# Substitutions in a minibinder against a Pseudomonas aeruginosa integrating conjugative element protein

The target, an integrating conjugative element protein from Pseudomonas aeruginosa: PTPRVPATPADQAAMLPLRSSKLPPGTVARRVTEAPGLRPFAVLGADDASRVWLQRRAAALRERGAVGLVVNVETAQSLARLRALVPGVPLAPVAGDDLADRLGLRHYPALITATGIEQ

The starting minibinder: SSKYFKNAEAEAAVLLSPYFLDFPQETGGKMTPKELLEKLKKAYKKDPSSRTFAIYMAEGALEELEKSDDPEDKKLAKEYREFLKKIE

In silico complex, binder last:
């Protein structure tokens, strides 16, 4: 069974405030893996470090076709501001605690790819 | 980028799928594209509800294989395309 993720703007707004208590902002150590088939995606919040991180990587994320999963965000306005920083990179609010457990990820912002995890 | 996975919601649904964590951890994080294809075929045969996950992983692997000039990768890319056509 596929987990449910909100698809419409109204459904996404109903998730807010979105808080992922197991996954706060912080430092992410580089990790090397080999997971063929995994498309690149970012994990981030609405904090200042996530915004700066996202701005610095916007072009690379677009070129790679990456998506962003926003795991802590209080308001639809904050989510809209994040989307405005990276036109062409889809961002969705996602409850992050299960994802953090599955990836062994303790903090964001991070980029997850087929070859590893990095900040 | 696949026409089936062009938005963050679809990507999130696959990444939160129960097949995602079990699949990579089962291989110890070291898996070739050949091994991936065999595992996807086996998983789909046993449980067709894994179809969306299988498409996601197979399309990602195929995209990388198609960038390679290695004859083995080209042969494997053909096998991936056949699998995707069968389950689409």
């Amino acid at each position: 069974p596929t987990p449910r993720v909100p698809a419409t703007p109204a459904d996404q707004a109903a998730m807010l405030p979105l808080r992922s208590s197991k996954l706060p902002p912080g430092t992410v150590a580089r990790r090397v893996t080999e997971a063929p088939g995994l498309r690149p995606f970012a994990v981030l919040g609405a904090d200042d470090a996530s915004r700066v991180w996202l701005q610095r990587r916007a072009a690379a994320l677009r070129e790679r076709g990456a998506v962003g999963l926003v795991v802590n965000v209080e308001t639809a306005q904050s989510l809209a501001r994040l989307r405005a920083l990276v036109p062409g990179v889809p961002l969705a609010p996602v409850a992050g605690d299960d994802l953090a457990d599955r990836l062994g990820l303790r903090h964001y912002p991070a980029l997850i790819t087929a070859t590893g995890i990095e900040q | 980028s696949s026409k089936y996975f062009k938005n963050a919601e679809a990507e999130a649904a696959v990444l939160l799928s129960p097949y995602f964590l079990d699949f990579p951890q089962e291989t110890g994080g070291k898996m070739t594209p050949k091994e991936l294809l065999e595992k996807l075929k086996k998983a789909y045969k046993k449980d067709p509800s894994s179809r969306t996950f299988a498409i996601y992983m197979a399309e990602g692997a195929l995209e990388e294989l198609e960038k390679s000039d290695d004859p083995e990768d080209k042969k494997l890319a053909k096998e991936y395309r056949e699998f995707l056509k069968k389950i689409e």

All structures and binding effects described here were predicted by computation, and none were measured.

## Round 1: E9S/P18T

The predicted effect of E9S/P18T on binding was strongly unfavorable. Binder E9, in helix 1, had rested against target V5, A7 and A92 and hydrogen-bonded to Q12, while binder P18 in helix 2 only grazed target R102. The variant could not be placed reliably on the target. Serine may have been too short to replace glutamate, though P18T could also have contributed.

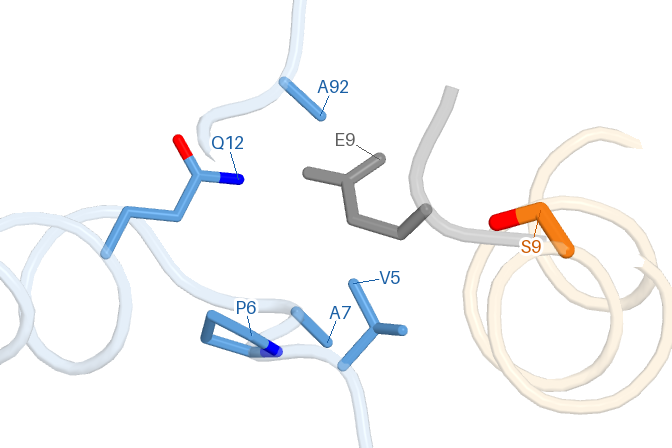
E9S overlaid on the earlier pose, with the old side chain in gray, the new one in orange and target V5, P6, A7, Q12 and A92 in blue. These views use one predicted model apiece and draw its polar contacts as dashes; the text goes by what most predictions agree on, which may be fewer bonds.

## Round 2: E9N/G60L

E9N/G60L was a large predicted regression from the current lead, still the starting design. Its binding position was uncertain. Asparagine lacks glutamate's reach and charge, and leucine added bulk where binder G60, in helix 4, had skimmed target G37 and R39. Either could have hurt.

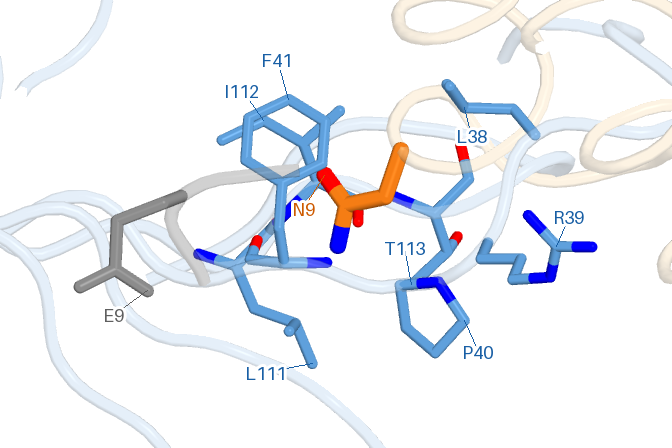
E9N overlaid on the earlier pose, with target residues including L38, R39, P40 and F41.

## Round 3: L21E/A61K

In the L21E/A61K variant, the modelled interaction was greatly weakened. Binder L21 in helix 2 had held no consistent target contact, and binder A61 in helix 4 only brushed target G37. The variant had no dependable pose, and those sparse contacts did not explain the loss.

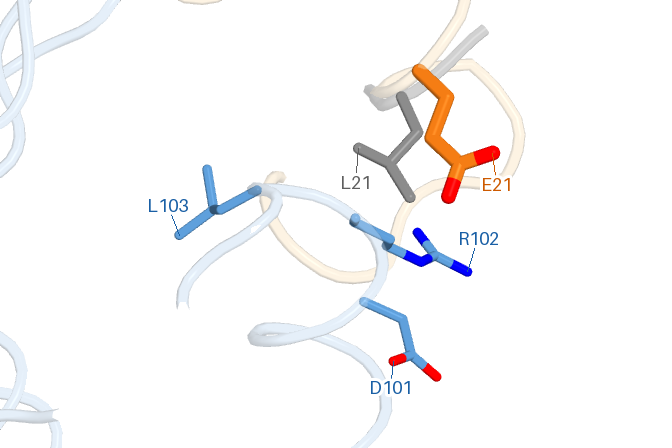
L21E overlaid on the earlier pose, with target D101, R102 and L103.

## Round 4: F5D/L15M

Carrying F5D/L15M, the binder was expected to attach less firmly. Its L15, in helix 1, had leaned on target F41, and its loop residue F5 had lightly touched target R39. Flexible methionine may have fitted the aromatic ring less snugly, but the pose was uncertain and F5D's share unknown.

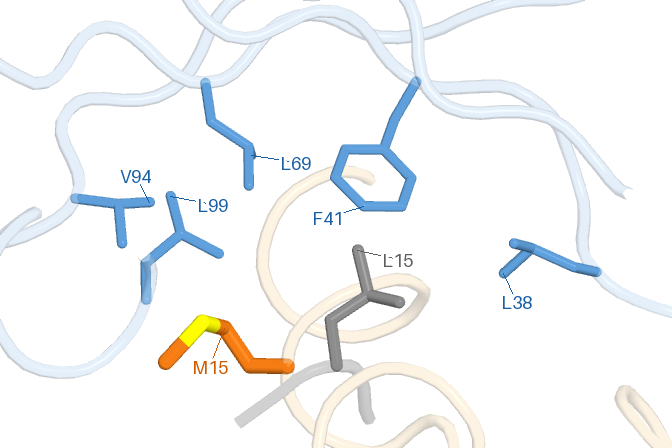
L15M with target L38, F41, L69, V94 and L99.

## Round 5: E9H/F20Y

What E9H/F20Y produced was much weaker predicted binding. Histidine replaced the binder glutamate that bonded to target Q12, while tyrosine added a hydroxyl where binder F20, in helix 2, met target L38 and L103. A polar group may have suited those leucines poorly, but no reliable pose emerged to test that idea.

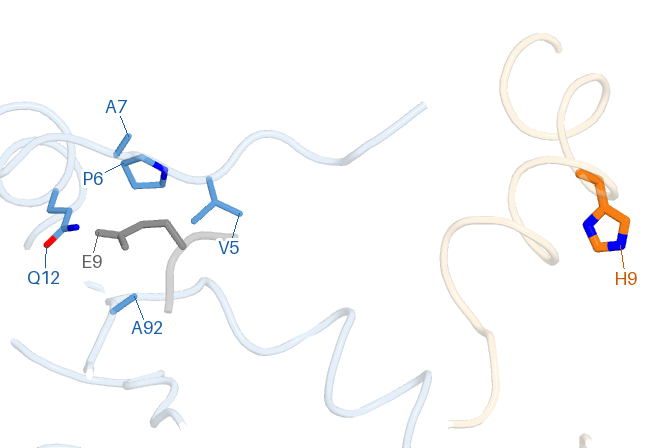
E9H overlaid on the earlier pose, with target V5, P6, A7, Q12 and A92.

## Round 6: L16I

The prediction for L16I was greatly enhanced binding. In helix 1, isoleucine kept leucine's contact with target P3 and its backbone hydrogen bond to target R102, but sat against target V94 in place of L99. Elsewhere, binder E9 gained a salt bridge with target R83, and binder A13 and S17 settled against target R4 and P3, respectively.

Isoleucine is the same size as leucine but branches closer to the backbone, which may have let the helix seat better. This variant became the current lead.

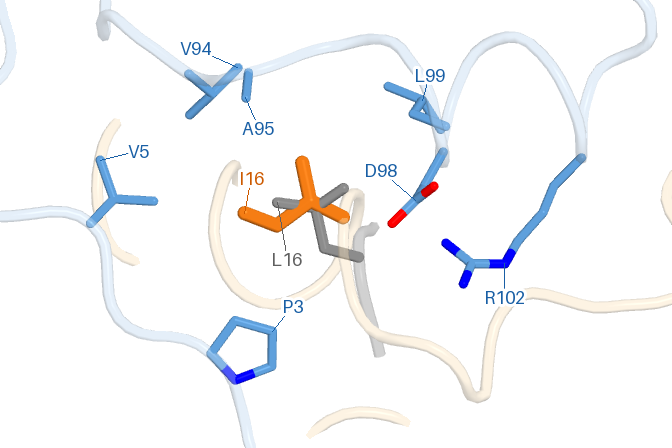
L16I with target residues including P3, V94, L99 and R102.

## Round 7: A12M/F23M

A12M/F23M had a very unfavorable computed effect on binding. In the lead, binder A12 in helix 1 touched target V94, and binder F23 in helix 2 nestled among target A35, L38, L103, I112 and I117. The variant's placement was unresolved. Methionine could have crowded the first site or filled the second less well than a flat ring.

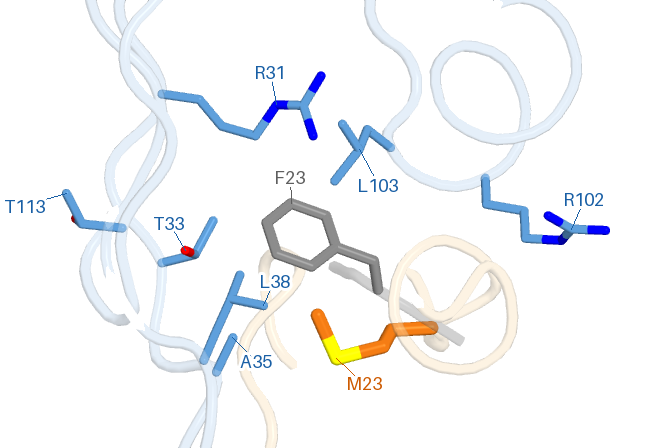
F23M overlaid on the earlier pose, with target residues including A35, L38 and L103.

## Round 8: A13F/G29T

A13F/G29T fell far behind the current lead in predicted binding. Binder A13 in helix 1 had lain against target R4, and the binder's loop residue G29 had shared a backbone hydrogen bond with target E34. No convincing pose emerged. The ring may have been too large, or threonine may have resisted a loop shape that glycine allowed.

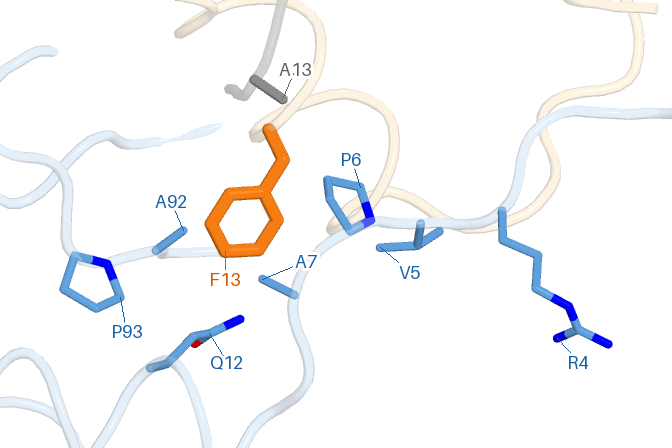
A13F with target residues including R4, V5, P6 and A7.

## Round 9: L15W/S17D

With L15W/S17D, the predicted interaction was much weaker. Binder L15 had contacted target F41 and L69, while binder S17, in a loop, touched target P3 and bonded through its backbone to R102. Tryptophan's bulk or aspartate's charge might have disrupted this fit, though the new arrangement remained uncertain.

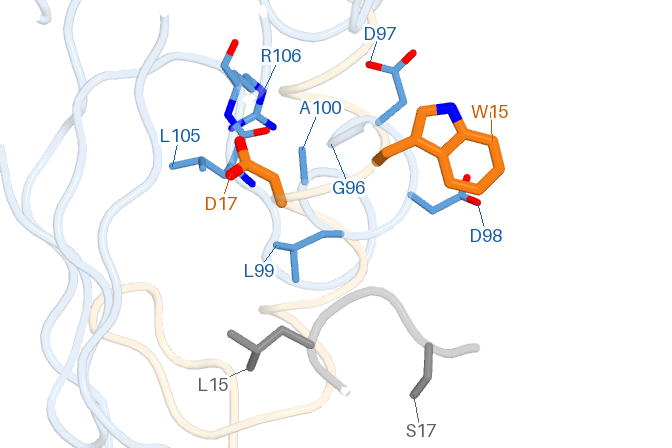
L15W/S17D overlaid on the earlier pose, with target residues including D97, D98 and L99.

## Round 10: A13F/G28N

Carrying A13F/G28N, the binder was predicted to hold on far less firmly. Its loop residue G28 had paired backbone to backbone with target V32. Neither variant containing A13F had a trustworthy pose, which cast suspicion on a large ring beside target R4, but each also replaced a loop glycine.

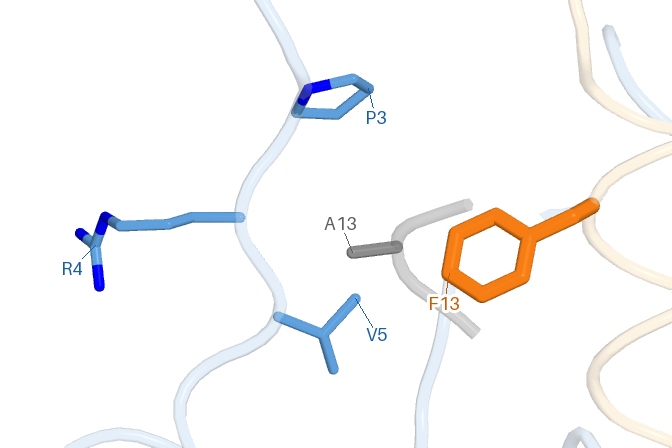
A13F overlaid on the earlier pose, with target P3, R4 and V5.

## Round 11: T27N

T27N produced far weaker modelled binding. Binder T27, in helix 2, had rested on target R31 and hydrogen-bonded to the backbone of V32, whereas asparagine made no lasting contact. The binder shifted, losing its A13 contact with target R4 and the backbone bonds from its I16 and S17 to target R102. Threonine's compact pairing of methyl and hydroxyl probably helped anchor that pose.

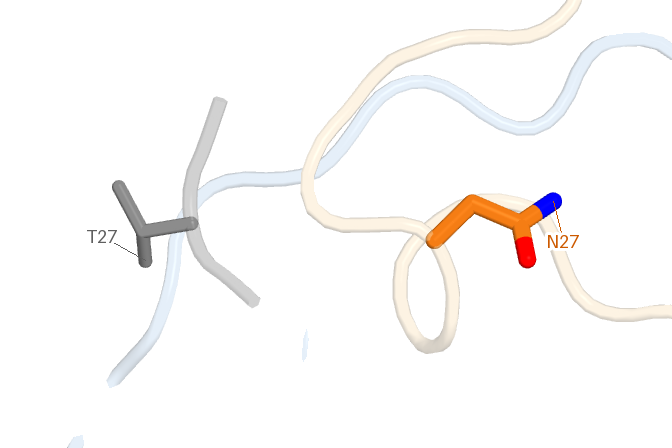
T27N with the old binder overlaid on the new pose and no target residue near enough to draw.

## Round 12: P24Q/Q25E

For P24Q/Q25E, the prediction was enhanced binding. Both helix 2 positions had made backbone hydrogen bonds to target R31. Binder P24 had also touched target T33 and A35, and binder Q25 had bonded to the target backbone at R102 and G104. Now both engaged target R102, with Q24 lying against it and E25 forming a salt bridge.

Binder L21 gained a backbone bond to that arginine as binder I16 and S17 lost theirs. Binder L21 also reached target D98, and binder F5 settled on target R39, while binder F20 left target L103. Charge pairing plausibly helped, but neither substitution was tried alone. Both joined L16I in the current lead.

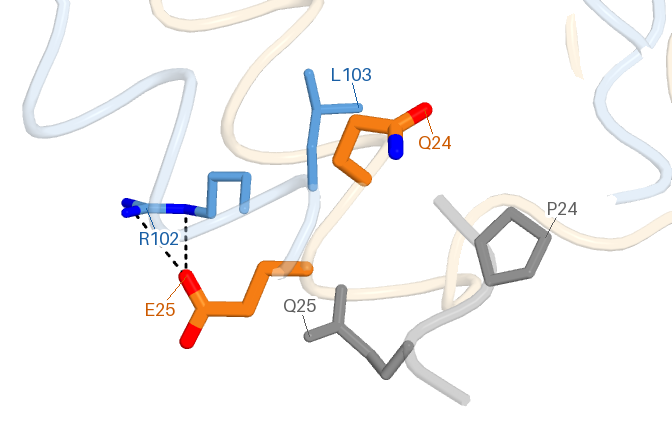
P24Q/Q25E with target R102 and L103, the old binder overlaid on the new pose.

## Round 13: L15A

The computed effect of L15A was highly unfavorable to binding. Alanine still touched target F41 but no longer reached L99. New contacts appeared elsewhere, including binder I16 with target L99, but binder E9 lost its hold on target R83 and A92. Leucine likely filled a hydrophobic space that kept helix 1 in position.

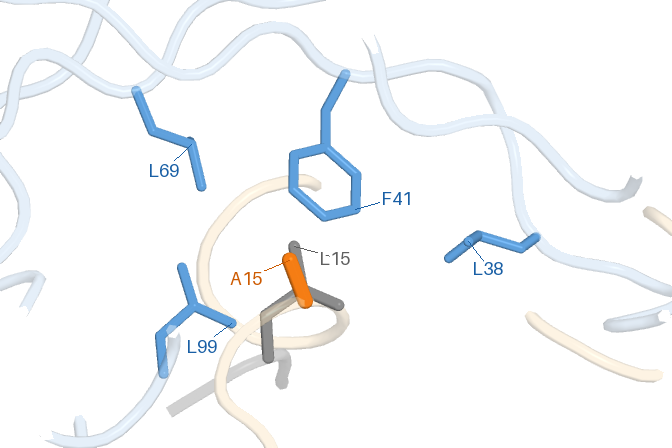
L15A with target L38, F41, L69 and L99.

## Round 14: S49K/T52L

S49K/T52L was a predicted improvement on the current lead. At binder loop position 49, serine had grazed target P1, and lysine grazed P1 and T2. In helix 4, binder position 52 gave up its faint contact with target T2. These marginal changes did not explain the gain. Both substitutions were carried forward.

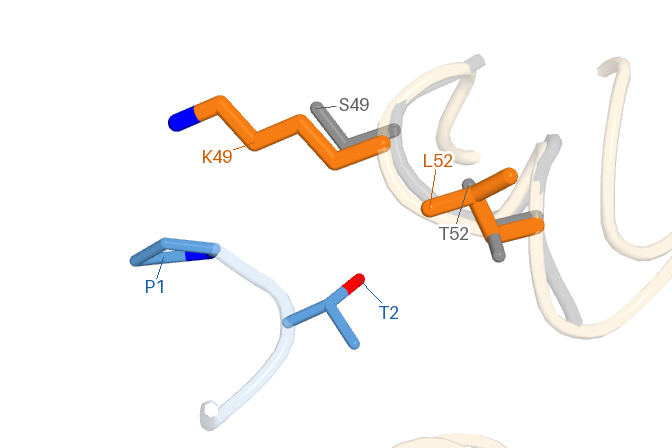
S49K/T52L with target P1 and T2.

## Round 15: L52F/M57F

In the L52F/M57F variant, the computed interaction was sharply weakened. Yet helix 4 gained contacts: binder F52 met target T2, and binder F57 kept target G37 while adding L38. Binder Y56 also reached target L38, although binder L21 lost target L99. The rings may have improved local packing at the expense of the wider fit.

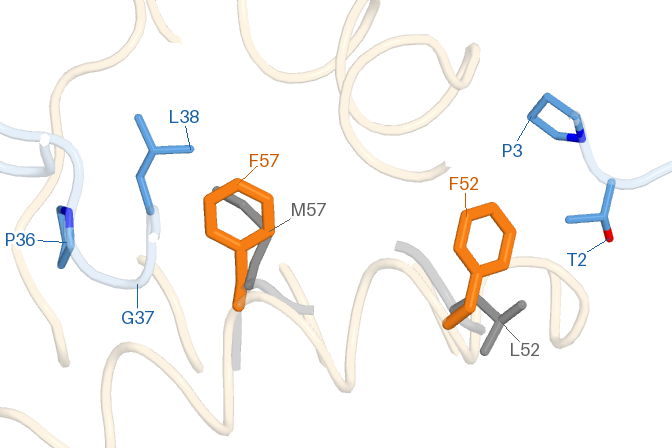
L52F/M57F with target T2, P3, P36, G37 and L38.

## Round 16: A8F

With A8F, the binder was expected to attach much less firmly. Its A8, in helix 1, had tucked against target V67, P90, L91 and A92. Phenylalanine kept all but V67. Despite gains elsewhere, binder E9 lost target R83 and A92, and binder F5 lost target R39. The site apparently had room for a methyl group but could not take a ring without disturbing its neighbors.

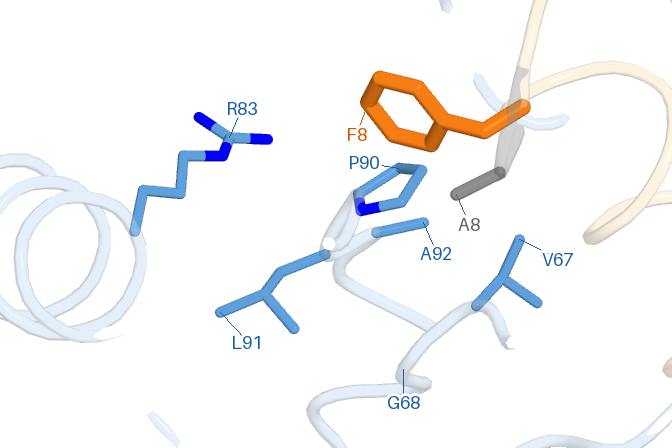
A8F with target V67, G68, R83, P90, L91 and A92.

## Round 17: E25D/G60I

E25D/G60I resulted in far weaker predicted binding. Aspartate shortened the binder side chain that paired with target R102, and isoleucine added bulk near target G37 and R39. As with the variant containing G60L, no reliable pose emerged. Binder position 60 may have needed to stay small, though it was never changed alone.

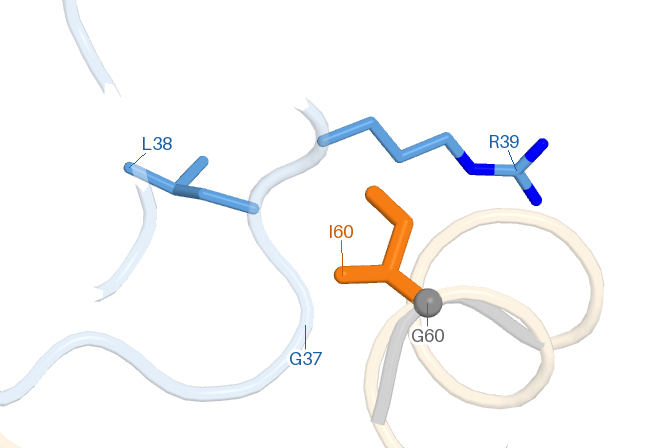
G60I overlaid on the earlier pose, with target G37, L38 and R39.

## Round 18: E9Q/L15P

The prediction for E9Q/L15P was greatly reduced binding. Binder Q9 kept target V5 and A7 and bonded to the backbone of P6, but lost A92, the Q12 hydrogen bond and the R83 salt bridge. Binder P15 retained target F41 without L99. Both the missing charge and proline's tendency to break helices were plausible causes.

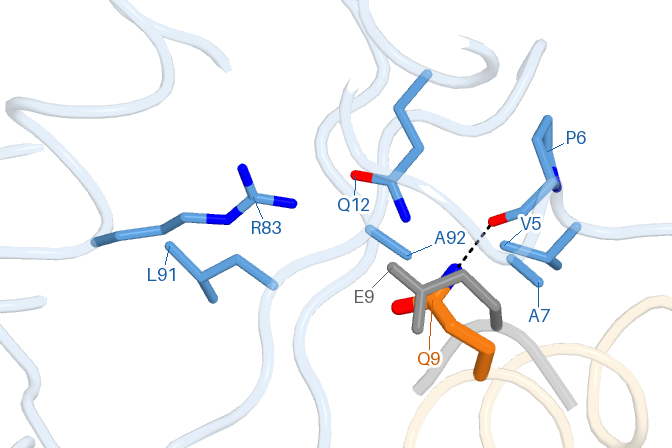
E9Q with target residues including V5, P6, A7, Q12 and R83.

## Round 19: E25W/G29R

E25W/G29R had a strongly unfavorable predicted effect on binding. Binder position 25 traded its salt bridge with target R102 for packing against T33, A35, L38 and L103, while binder R29 only skimmed target E34. Binder F5 and L15 lost target R39 and L99, respectively. The new packing may not have repaid those losses, though the substitutions' effects could not be separated.

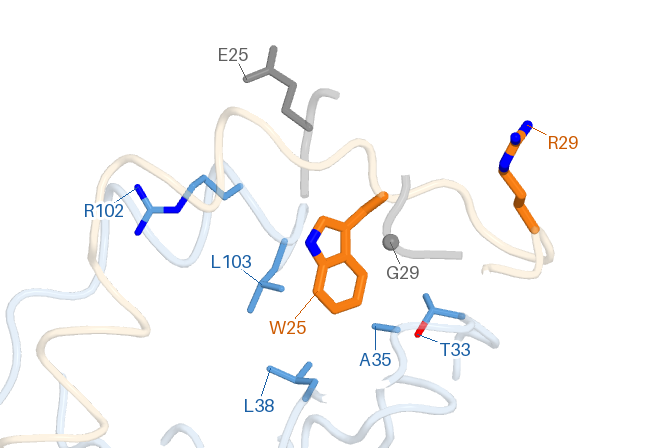
E25W/G29R with target T33, A35, L38, R102 and L103, the old binder overlaid on the new pose.

## L16I/P24Q/Q25E/S49K/T52L

The best design of the series carried L16I/P24Q/Q25E/S49K/T52L. It had a confidently modelled interface and was predicted to bind far better than the starting design.

Its sequence: SSKYFKNAEAEAAVLISPYFLDFQEETGGKMTPKELLEKLKKAYKKDPKSRLFAIYMAEGALEELEKSDDPEDKKLAKEYREFLKKIE

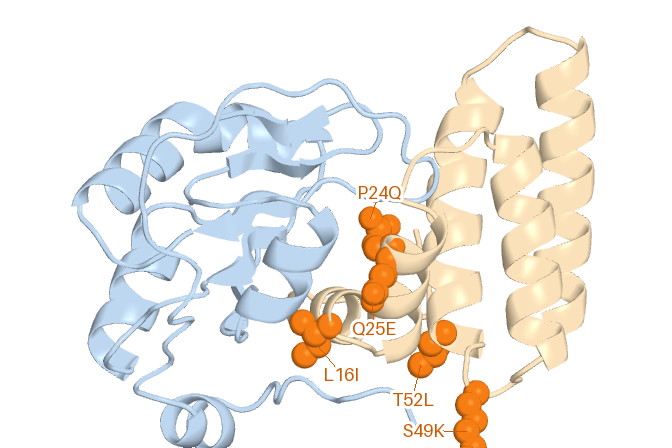
The final complex, with the target in pale blue, the binder in pale orange and the side chains that differ from the start as orange spheres.

## What this target wants from a binder

The predictions favored a closely fitted helix 1: a small alanine at binder position 8 against target V67 and P90 to A92, glutamate at 9 reaching target Q12 and R83, leucine at 15 against target F41 and L99, and isoleucine at 16 beside target P3. Single substitutions supported the choices at 8, 15 and 16, while position 9 was only changed alongside another.

In helix 2, the favored design placed hydrophobic F20 and L21 against target L99, with Q24 and acidic E25 at target R102. Farther along, binder M31 paired its backbone with target E34, binder P33 and L36 covered target P36, and binder Y56 and E59 held target R39, though none of these later positions was varied. The predictions also preferred binder K49 and L52 together, for no clear structural reason.

They argued against bulk at binder position 8, shrinking L15 and, in the lead where it was tried, T27N. Paired substitutions suggested caution about enlarging binder positions 12, 13, 15, 57 or 60, or replacing E9, E25 or the loop glycines G28 and G29. Several variants gained contacts and still fared far worse, so the predictions appeared to favor side chains that fitted their own site while preserving the fit of the rest.